# Side-chain replacements in a nanobody against a beta-ketoacyl synthase-like domain

The target is a beta-ketoacyl synthase-like N-terminal domain-containing protein from Rathayibacter toxicus. The site spans its N-terminal segment, neighboring strands and a helix alongside them, and presents many nonpolar side chains together with several arginines. The binder is a nanobody that meets this surface mainly through CDR2 and CDR3. All structures and outcomes here are computed, and none comes from a laboratory measurement.

Target sequence: MTLGLRIRALVGTAVNPPAVPGFILSQFAPSVLDAANRALRDAALTEAERTLTGILLLTPCGDSETRDIVKQILDEHRRLSPLLLVQSTPTSIAGKIAADWGLTGPITTLATEQKLDGPVVAAIAVELLSDDDLTALLVIRQTPPTADTPALAAASVLSRKERT

Starting nanobody: QVQLVESGGGLVQAGGSLRLSCAASGYTAGLSAYGWFRQAPGKEREGVAAMLDLIGLTLYADSVKGRFTISRDKGKNTVYLQMDSLKPEDTATYYCAANSAGGNMDEFKQWGQGTQVTVSS

Co-folded model of the target and the binder:
Amino acid sequence: MTLGLRIRALVGTAVNPPAVPGFILSQFAPSVLDAANRALRDAALTEAERTLTGILLLTPCGDSETRDIVKQILDEHRRLSPLLLVQSTPTSIAGKIAADWGLTGPITTLATEQKLDGPVVAAIAVELLSDDDLTALLVIRQTPPTADTPALAAASVLSRKERT
Amino acid sequence: QVQLVESGGGLVQAGGSLRLSCAASGYTAGLSAYGWFRQAPGKEREGVAAMLDLIGLTLYADSVKGRFTISRDKGKNTVYLQMDSLKPEDTATYYCAANSAGGNMDEFKQWGQGTQVTVSS
Repeated sequence: MTLGLRIRALVGTAVNPPAVPGFILSQFAPSVLDAANRALRDAALTEAERTLTGILLLTPCGDSETRDIVKQILDEHRRLSPLLLVQSTPTSIAGKIAADWGLTGPITTLATEQKLDGPVVAAIAVELLSDDDLTALLVIRQTPPTADTPALAAASVLSRKERT
Repeated sequence: QVQLVESGGGLVQAGGSLRLSCAASGYTAGLSAYGWFRQAPGKEREGVAAMLDLIGLTLYADSVKGRFTISRDKGKNTVYLQMDSLKPEDTATYYCAANSAGGNMDEFKQWGQGTQVTVSS
């Protein structure tokens, strides 16, 4: 080889991902969580591996639907629940994934309109794995909805090539 | 079942270019990872490039970074390897590989027959 990485899992989200309590205003968090859960199940990481696993969430716009609702509430001078503000950030669902699975590595969220090409994504993943001496990295790419497609997510679990 | 057929190999002088093609046919729905591998005589097969379309990740071996480019035409179910600035050490049989989403992806499950690339000095 030597591509430098093992691909432990690669999945896309289901058409109708399960609802997520506390993330009810859009399909952003349900799609991200479904893809992450399926990828982590397929990767079958040990508890030791999970404690050395980080998250990289790639989303061009974040949860724009929830954010628009929050903005409307504020523009109408209504009271806004602090929990709703938390739900409007893309890092919140990454934090839930980390808590649910016992992932204690760093969480990195890249929310940029610019298209990141595949070699740049690979370089970021390699750096995150090396910089924090992680055993694995959960990479999630979220695709915002269009008129013809719902919000989608895909996830992969990457690890460094084994040294033993 | 899925079949992968490589083409575009041949003899080329050092510094030259070749473009390998890998046509996928059969039950191709659900293919989500693609790779190019190579094997020189007397050596183990090594990964050259991989593409994980679902997450937009592209990997290259250090020895080919900046010279080789993997790409895909979804409409033709075809994966390409553009090889520029070829060196004699790139001489090998090149194999296309693919896998569907799900499960452990340590091993690609679908393989082509291979195409020979020979780079003369």

Residues are numbered sequentially along each chain, without an antibody numbering scheme. Each variant is built from and compared with the reference, meaning the best design so far, which is initially the starting nanobody.

## 1. D106R

Replacing CDR3 residue D106 with arginine is predicted to diminish binding. The aspartate forms a salt bridge with target R6, and the replacement would put a positive charge opposite that arginine. The variant yields no reliable model of the complex, so repulsion is a likely explanation but cannot be seen directly. D106 stays.

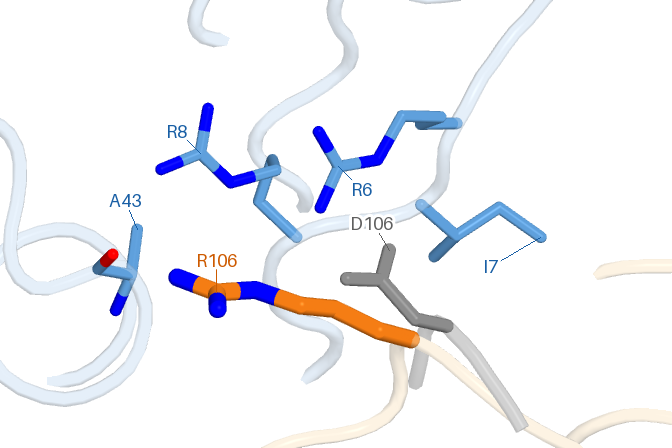
D106R is laid onto the reference pose near target R6, I7 and R8, with the old side chain gray, the new one orange and target residues blue. Each close-up shows one of several predicted models, with close polar atoms joined by dashes; the text counts only contacts that most of the models share.

## 2. L57M/A101G

With L57M in CDR2 and A101G in CDR3, predicted binding is stronger. Binder L57 rests against V121 and A122 of the target helix. Methionine, longer and more flexible, keeps those contacts and also reaches target L158. At binder position 101, alanine grazes target L10 and V11, whereas glycine grazes only L10. A backbone hydrogen bond from binder I55 to target R141 is lost.

The extended nonpolar contact is a plausible source of the gain, although the two replacements are not tested separately. Both enter the reference.

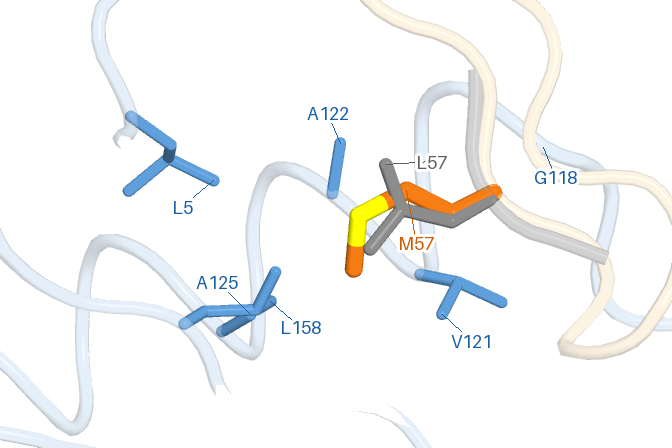
L57M is shown with target V121, A122, A125 and L158.

## 3. L59R

L59R, in CDR2, is computed to be strongly unfavorable. The leucine lies against target L5, and with arginine in its place the complex cannot be modelled with confidence. A charged group is costly to shield from water, which probably makes it a poor partner for this nonpolar patch. The reference keeps L59.

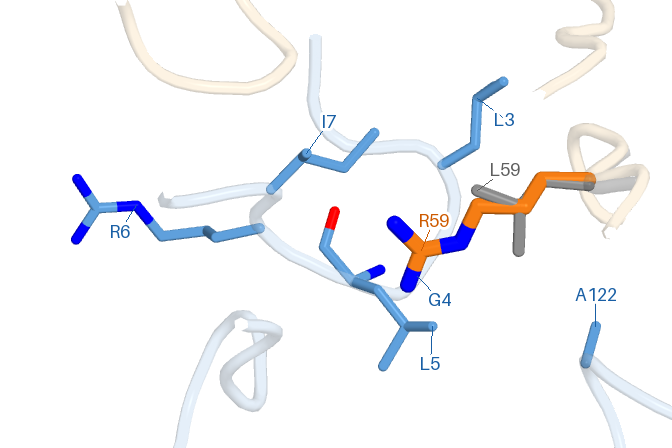
L59R is superimposed on the reference pose beside target L3, L5, I7 and A122.

## 4. L59Y/G103D

The modelled interaction gets weaker when L59Y in CDR2 is combined with G103D in CDR3. Tyrosine retains the leucine's contact with target L5 and adds target L3 and A122. Binder G103, however, has a backbone hydrogen bond to target D42, while aspartate lacks it and only brushes target R6 and I7.

The whole pose shifts, and binder D106 loses its salt bridge with target R6. New contacts appear: binder M57 meets target A125, and the backbones of binder I55 and G102 hydrogen-bond to target R141 and R6, respectively. These evidently do not compensate. Either the bulky ring or an acid placed near target D42 could cause the shift, and neither replacement is kept.

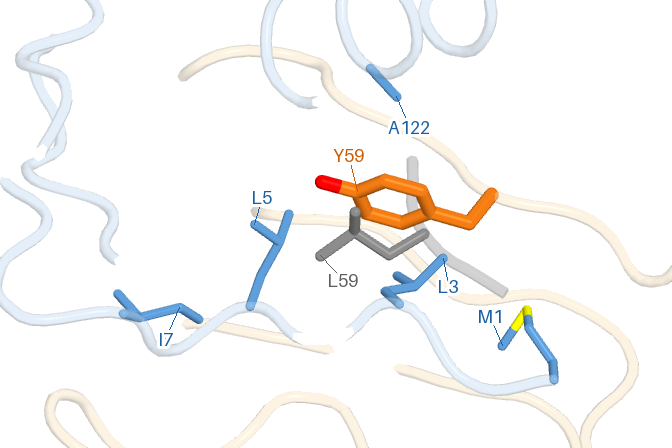
L59Y is shown among target L3, L5, I7 and A122.

## 5. G101K

G101K leaves predicted binding essentially unchanged. Like the glycine at this CDR3 position, lysine makes only glancing contact with target L10. Elsewhere, binder D53 gains a backbone hydrogen bond to target R141, with no evident benefit. The position appears to have room for a long side chain, but lysine finds no partner there, and the reference remains as it is.

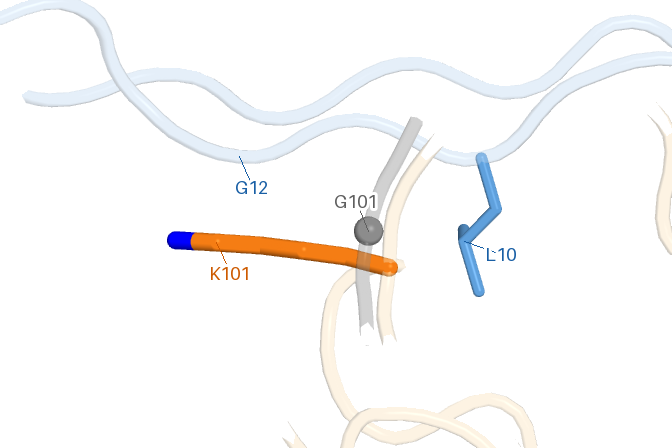
G101K is shown near target L10 and G12.

## 6. D106N

Exchanging D106 for asparagine is expected to hurt binding. Asparagine is nearly the same size as aspartate but is neutral, so it still touches target R6 without forming the salt bridge. CDR2 changes too: binder T58 loses its backbone hydrogen bond with target G118, and binder I55 trades packing against target R141 for a backbone hydrogen bond to it.

Together with variant 1, this suggests that the negative charge itself is useful, since even a close neutral analogue falls short. D106 is retained.

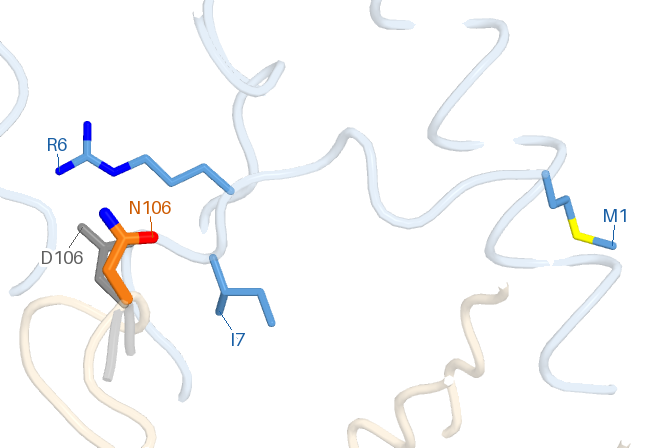
D106N is shown with target M1, R6 and I7.

## 7. G101E

G101E is predicted to boost binding. Where glycine merely grazes target L10, glutamate lies against target V11 and hydrogen-bonds to the backbone of target G12. Further along CDR3, binder N104 gains a backbone hydrogen bond with target R8, and binder D106 comes into contact with target I7.

Length alone is an unlikely explanation, because lysine makes no difference here. A carboxylate can accept a hydrogen bond from a backbone NH, which lysine's ammonium group cannot do, and this anchor may help seat the loop along the target strand. E101 joins M57 in the reference.

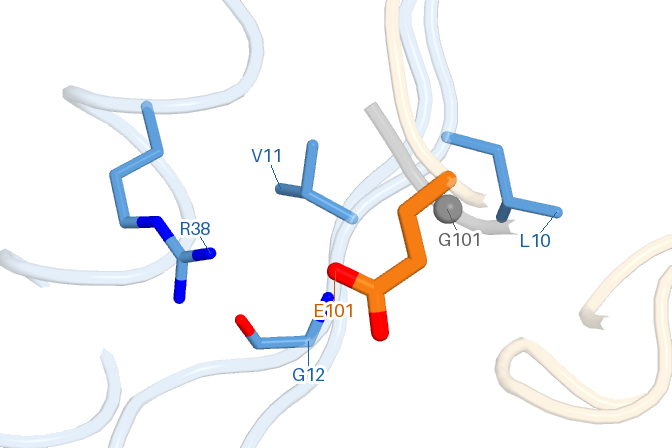
G101E is shown with target L10, V11, G12 and R38.

## 8. I55P

Predicted binding is much weaker with I55P. In the reference, this CDR2 isoleucine nestles among target L10, V139, R141, A154, A155 and S156. The proline variant gives no dependable binding geometry. Proline has less reach, restricts the backbone and lacks an amide hydrogen, so it could both underfill the pocket and distort the loop. I55 stays.

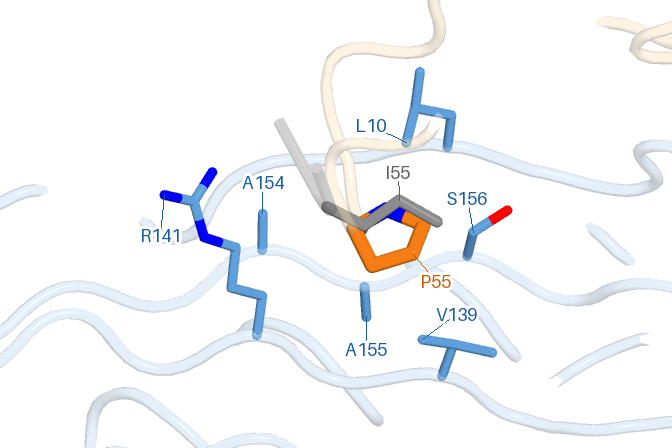
I55P is laid onto the reference pose among target L10, V139, R141 and A154 to S156.

## 9. G102S

Serine in place of G102, in CDR3, is computed to be unfavorable. The glycine makes a backbone-to-backbone hydrogen bond with target L10, a residue that serine hardly contacts. The disturbance spreads: binder E101 loses its contacts with target V11 and G12, and binder M105 leaves target A9. Even a small side chain seems to interfere with the loop's close approach to the strand, and the replacement is dropped.

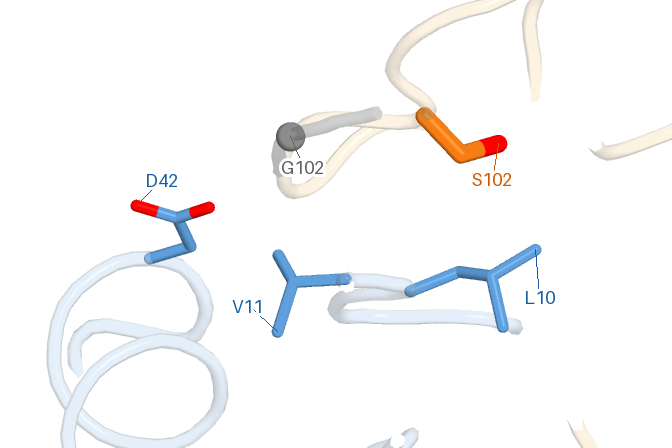
G102S is shown near target L10, V11 and D42.

## 10. G102R

With G102R, the modelled interaction gets weaker. The backbone hydrogen bond to target L10 disappears, and the new arginine lies close to the like charge of target R38. Binder E101 again parts from target V11 and G12, and binder N104 loses its backbone bond with target R8.

Repulsion may contribute, but neutral serine also fares worse than glycine. The common explanation is probably that this position needs glycine's small size or backbone freedom. G102 is retained.

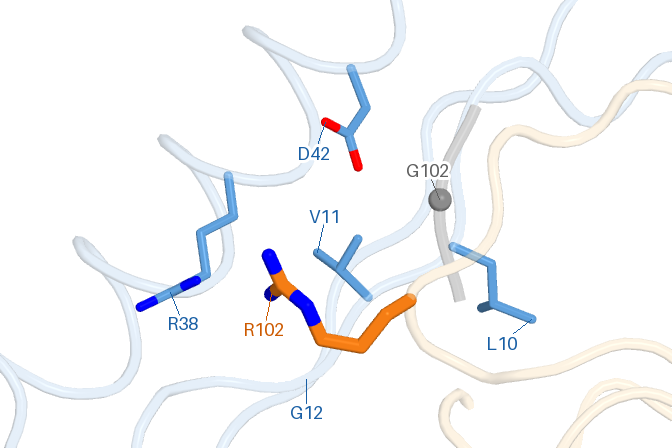
G102R is shown with target L10, V11, R38 and D42.

## 11. S32G

The CDR1 replacement S32G is expected to hurt binding. Serine and glycine both make only marginal contact with target L10, so the local contacts do not explain the result. The losses occur in CDR3, where binder M105 separates from target A9 and binder D106 no longer lies against target I7. S32 may support that loop indirectly, and it remains in the reference.

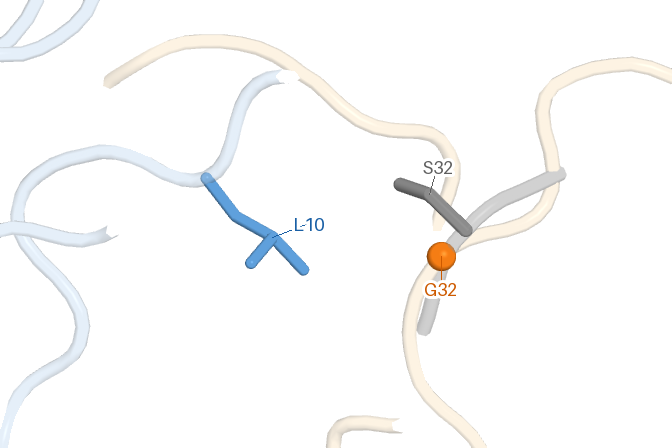
S32G is shown beside target L10.

## 12. L59G

L59G is predicted to diminish binding sharply. In the current reference, the leucine sits against target L3 and L5, whereas glycine retains only a trace of contact with L3. Binder N104 also loses its bond with target R8, binder M105 leaves target A9, and binder I55 exchanges packing against target R141 for a backbone hydrogen bond.

No charge is introduced here, unlike in variant 3, so the leucine's nonpolar bulk appears valuable in itself. L59 is kept.

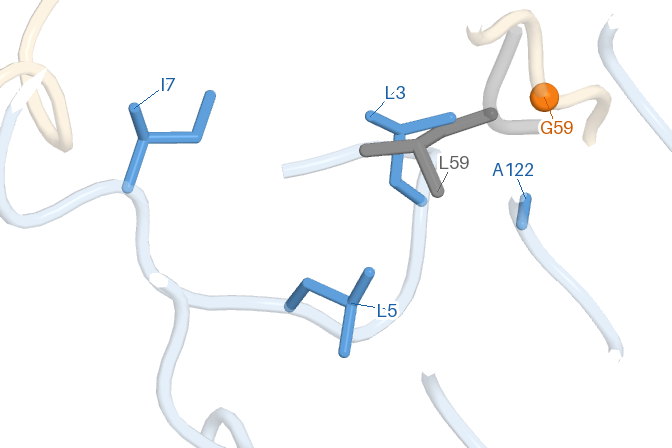
L59G is shown with target L3, L5, I7 and A122.

## 13. I55G/D106M

The pair I55G/D106M makes predicted binding far weaker. Glycine removes the side chain that fills the pocket between target L10, V139 and A154 to S156. Methionine removes the acid that pairs with target R6 and, in this reference, also hydrogen-bonds to the backbone of target I7. No trustworthy complex emerges. Other replacements at each position are computed to be unfavorable on their own, so both may contribute, in unknown shares. Neither is carried forward.

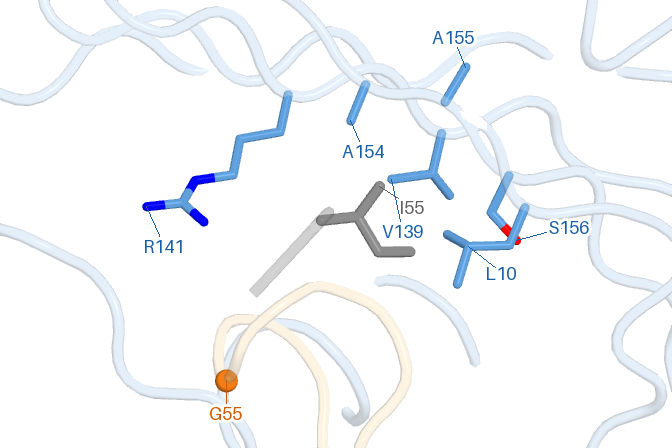
I55G is superimposed on the reference pose among target L10, V139, R141 and A154 to S156.

## 14. D106R

On the reference that now carries M57 and E101, D106R is computed to be unfavorable. This time a complex can be modelled. The aspartate's salt bridge with target R6 and its hydrogen bonds with target I7 give way to an arginine close to both R6 and R8 of the target. Binder N104 and M105 lose their backbone bonds with target R8 and I7, respectively, and binder E101 moves off target V11.

This supports the inference from variant 1: like charges probably push CDR3 away from the strand. D106 stays.

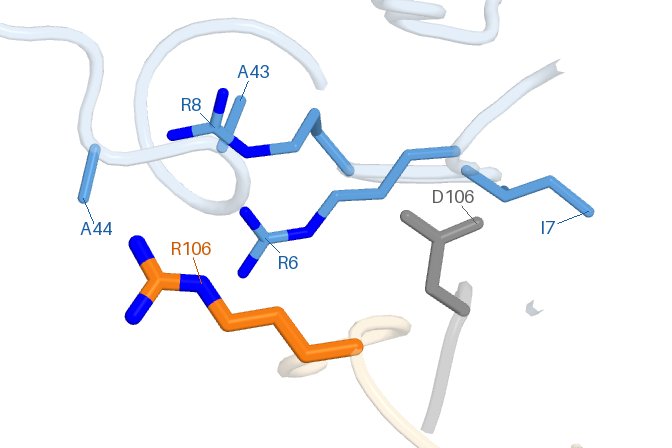
D106R is shown near target R6, I7 and R8, with the reference binder laid onto the variant's pose.

## 15. L52F/L59V

The modelled interaction gets much weaker with the CDR2 replacements L52F/L59V. Binder L52 contacts target I7 and L10, but phenylalanine keeps only I7. Binder L59 contacts target L3 and L5, but the shorter valine keeps only L3. Packing is also lost between binder I55 and target R141, and between binder M105 and target A9.

Both new residues are hydrophobic, so shape and reach seem to matter as well as nonpolar character. Their separate effects are unresolved, and both leucines remain.

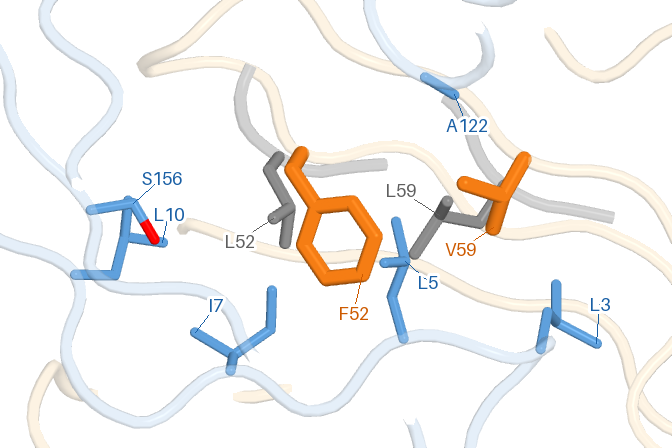
L52F and L59V are shown with target L3, L5, I7 and L10.

## 16. A50V

A50V, in CDR2, is expected to help binding. Alanine only just reaches target L3, while valine sits against both T2 and L3 of the target. Its additional methyl groups probably fill spare room beside the target's N-terminus, extending the nonpolar contact that binder L59 makes with target L3. V50 is adopted.

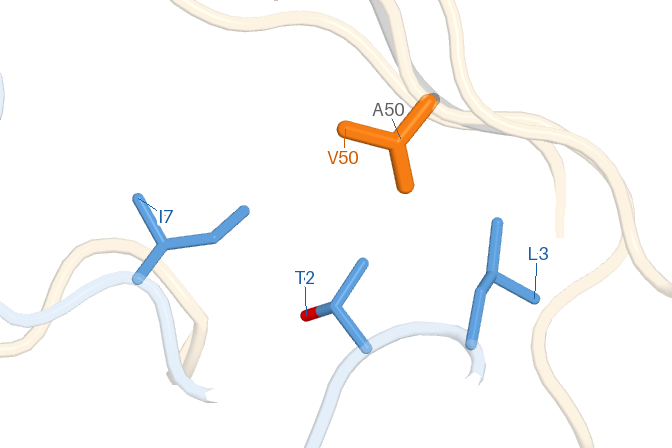
A50V is shown with target T2, L3 and I7.

## The final design and what the target favors

The best design is variant 16, which differs from the start by A50V/L57M/A101E. Its predicted binding is far stronger than that of the starting nanobody, and its interface is modelled with confidence.

Final nanobody: QVQLVESGGGLVQAGGSLRLSCAASGYTAGLSAYGWFRQAPGKEREGVAVMLDLIGMTLYADSVKGRFTISRDKGKNTVYLQMDSLKPEDTATYYCAANSEGGNMDEFKQWGQGTQVTVSS

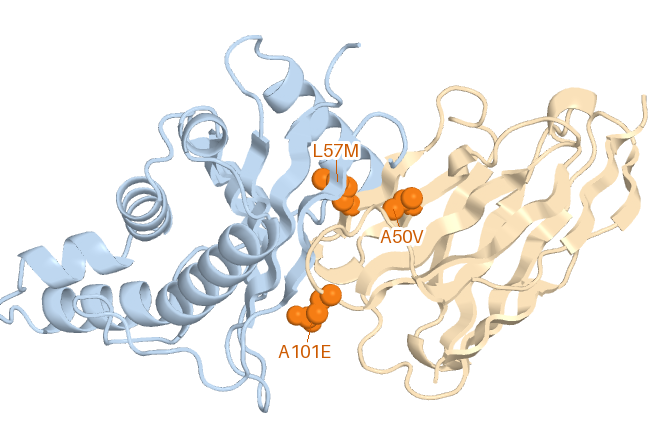
The final complex has the target in pale blue, the binder in pale orange and the side chains that differ from the start as orange spheres.

In CDR2, the predictions favor nonpolar side chains of well-matched size. Binder I55 fills the pocket around target L10 and V139, binder L59 covers target L3 and L5, and binder V50 meets target T2 and L3. Binder M57, reaching target L158, and L52, spanning target I7 and L10, also appear suitable, although those positions change only in paired replacements.

In CDR3, the predictions favor a backbone that hydrogen-bonds along the target strand from I7 to L10, with glycine at binder position 102 and an acid at each end. Binder E101 engages the backbone of target G12, and binder D106 pairs with target R6.

The changes the predictions disfavor are proline at binder position 55, charge or loss of bulk at 59, a side chain at 102, a neutral or positive residue at 106, and glycine in place of S32 in CDR1.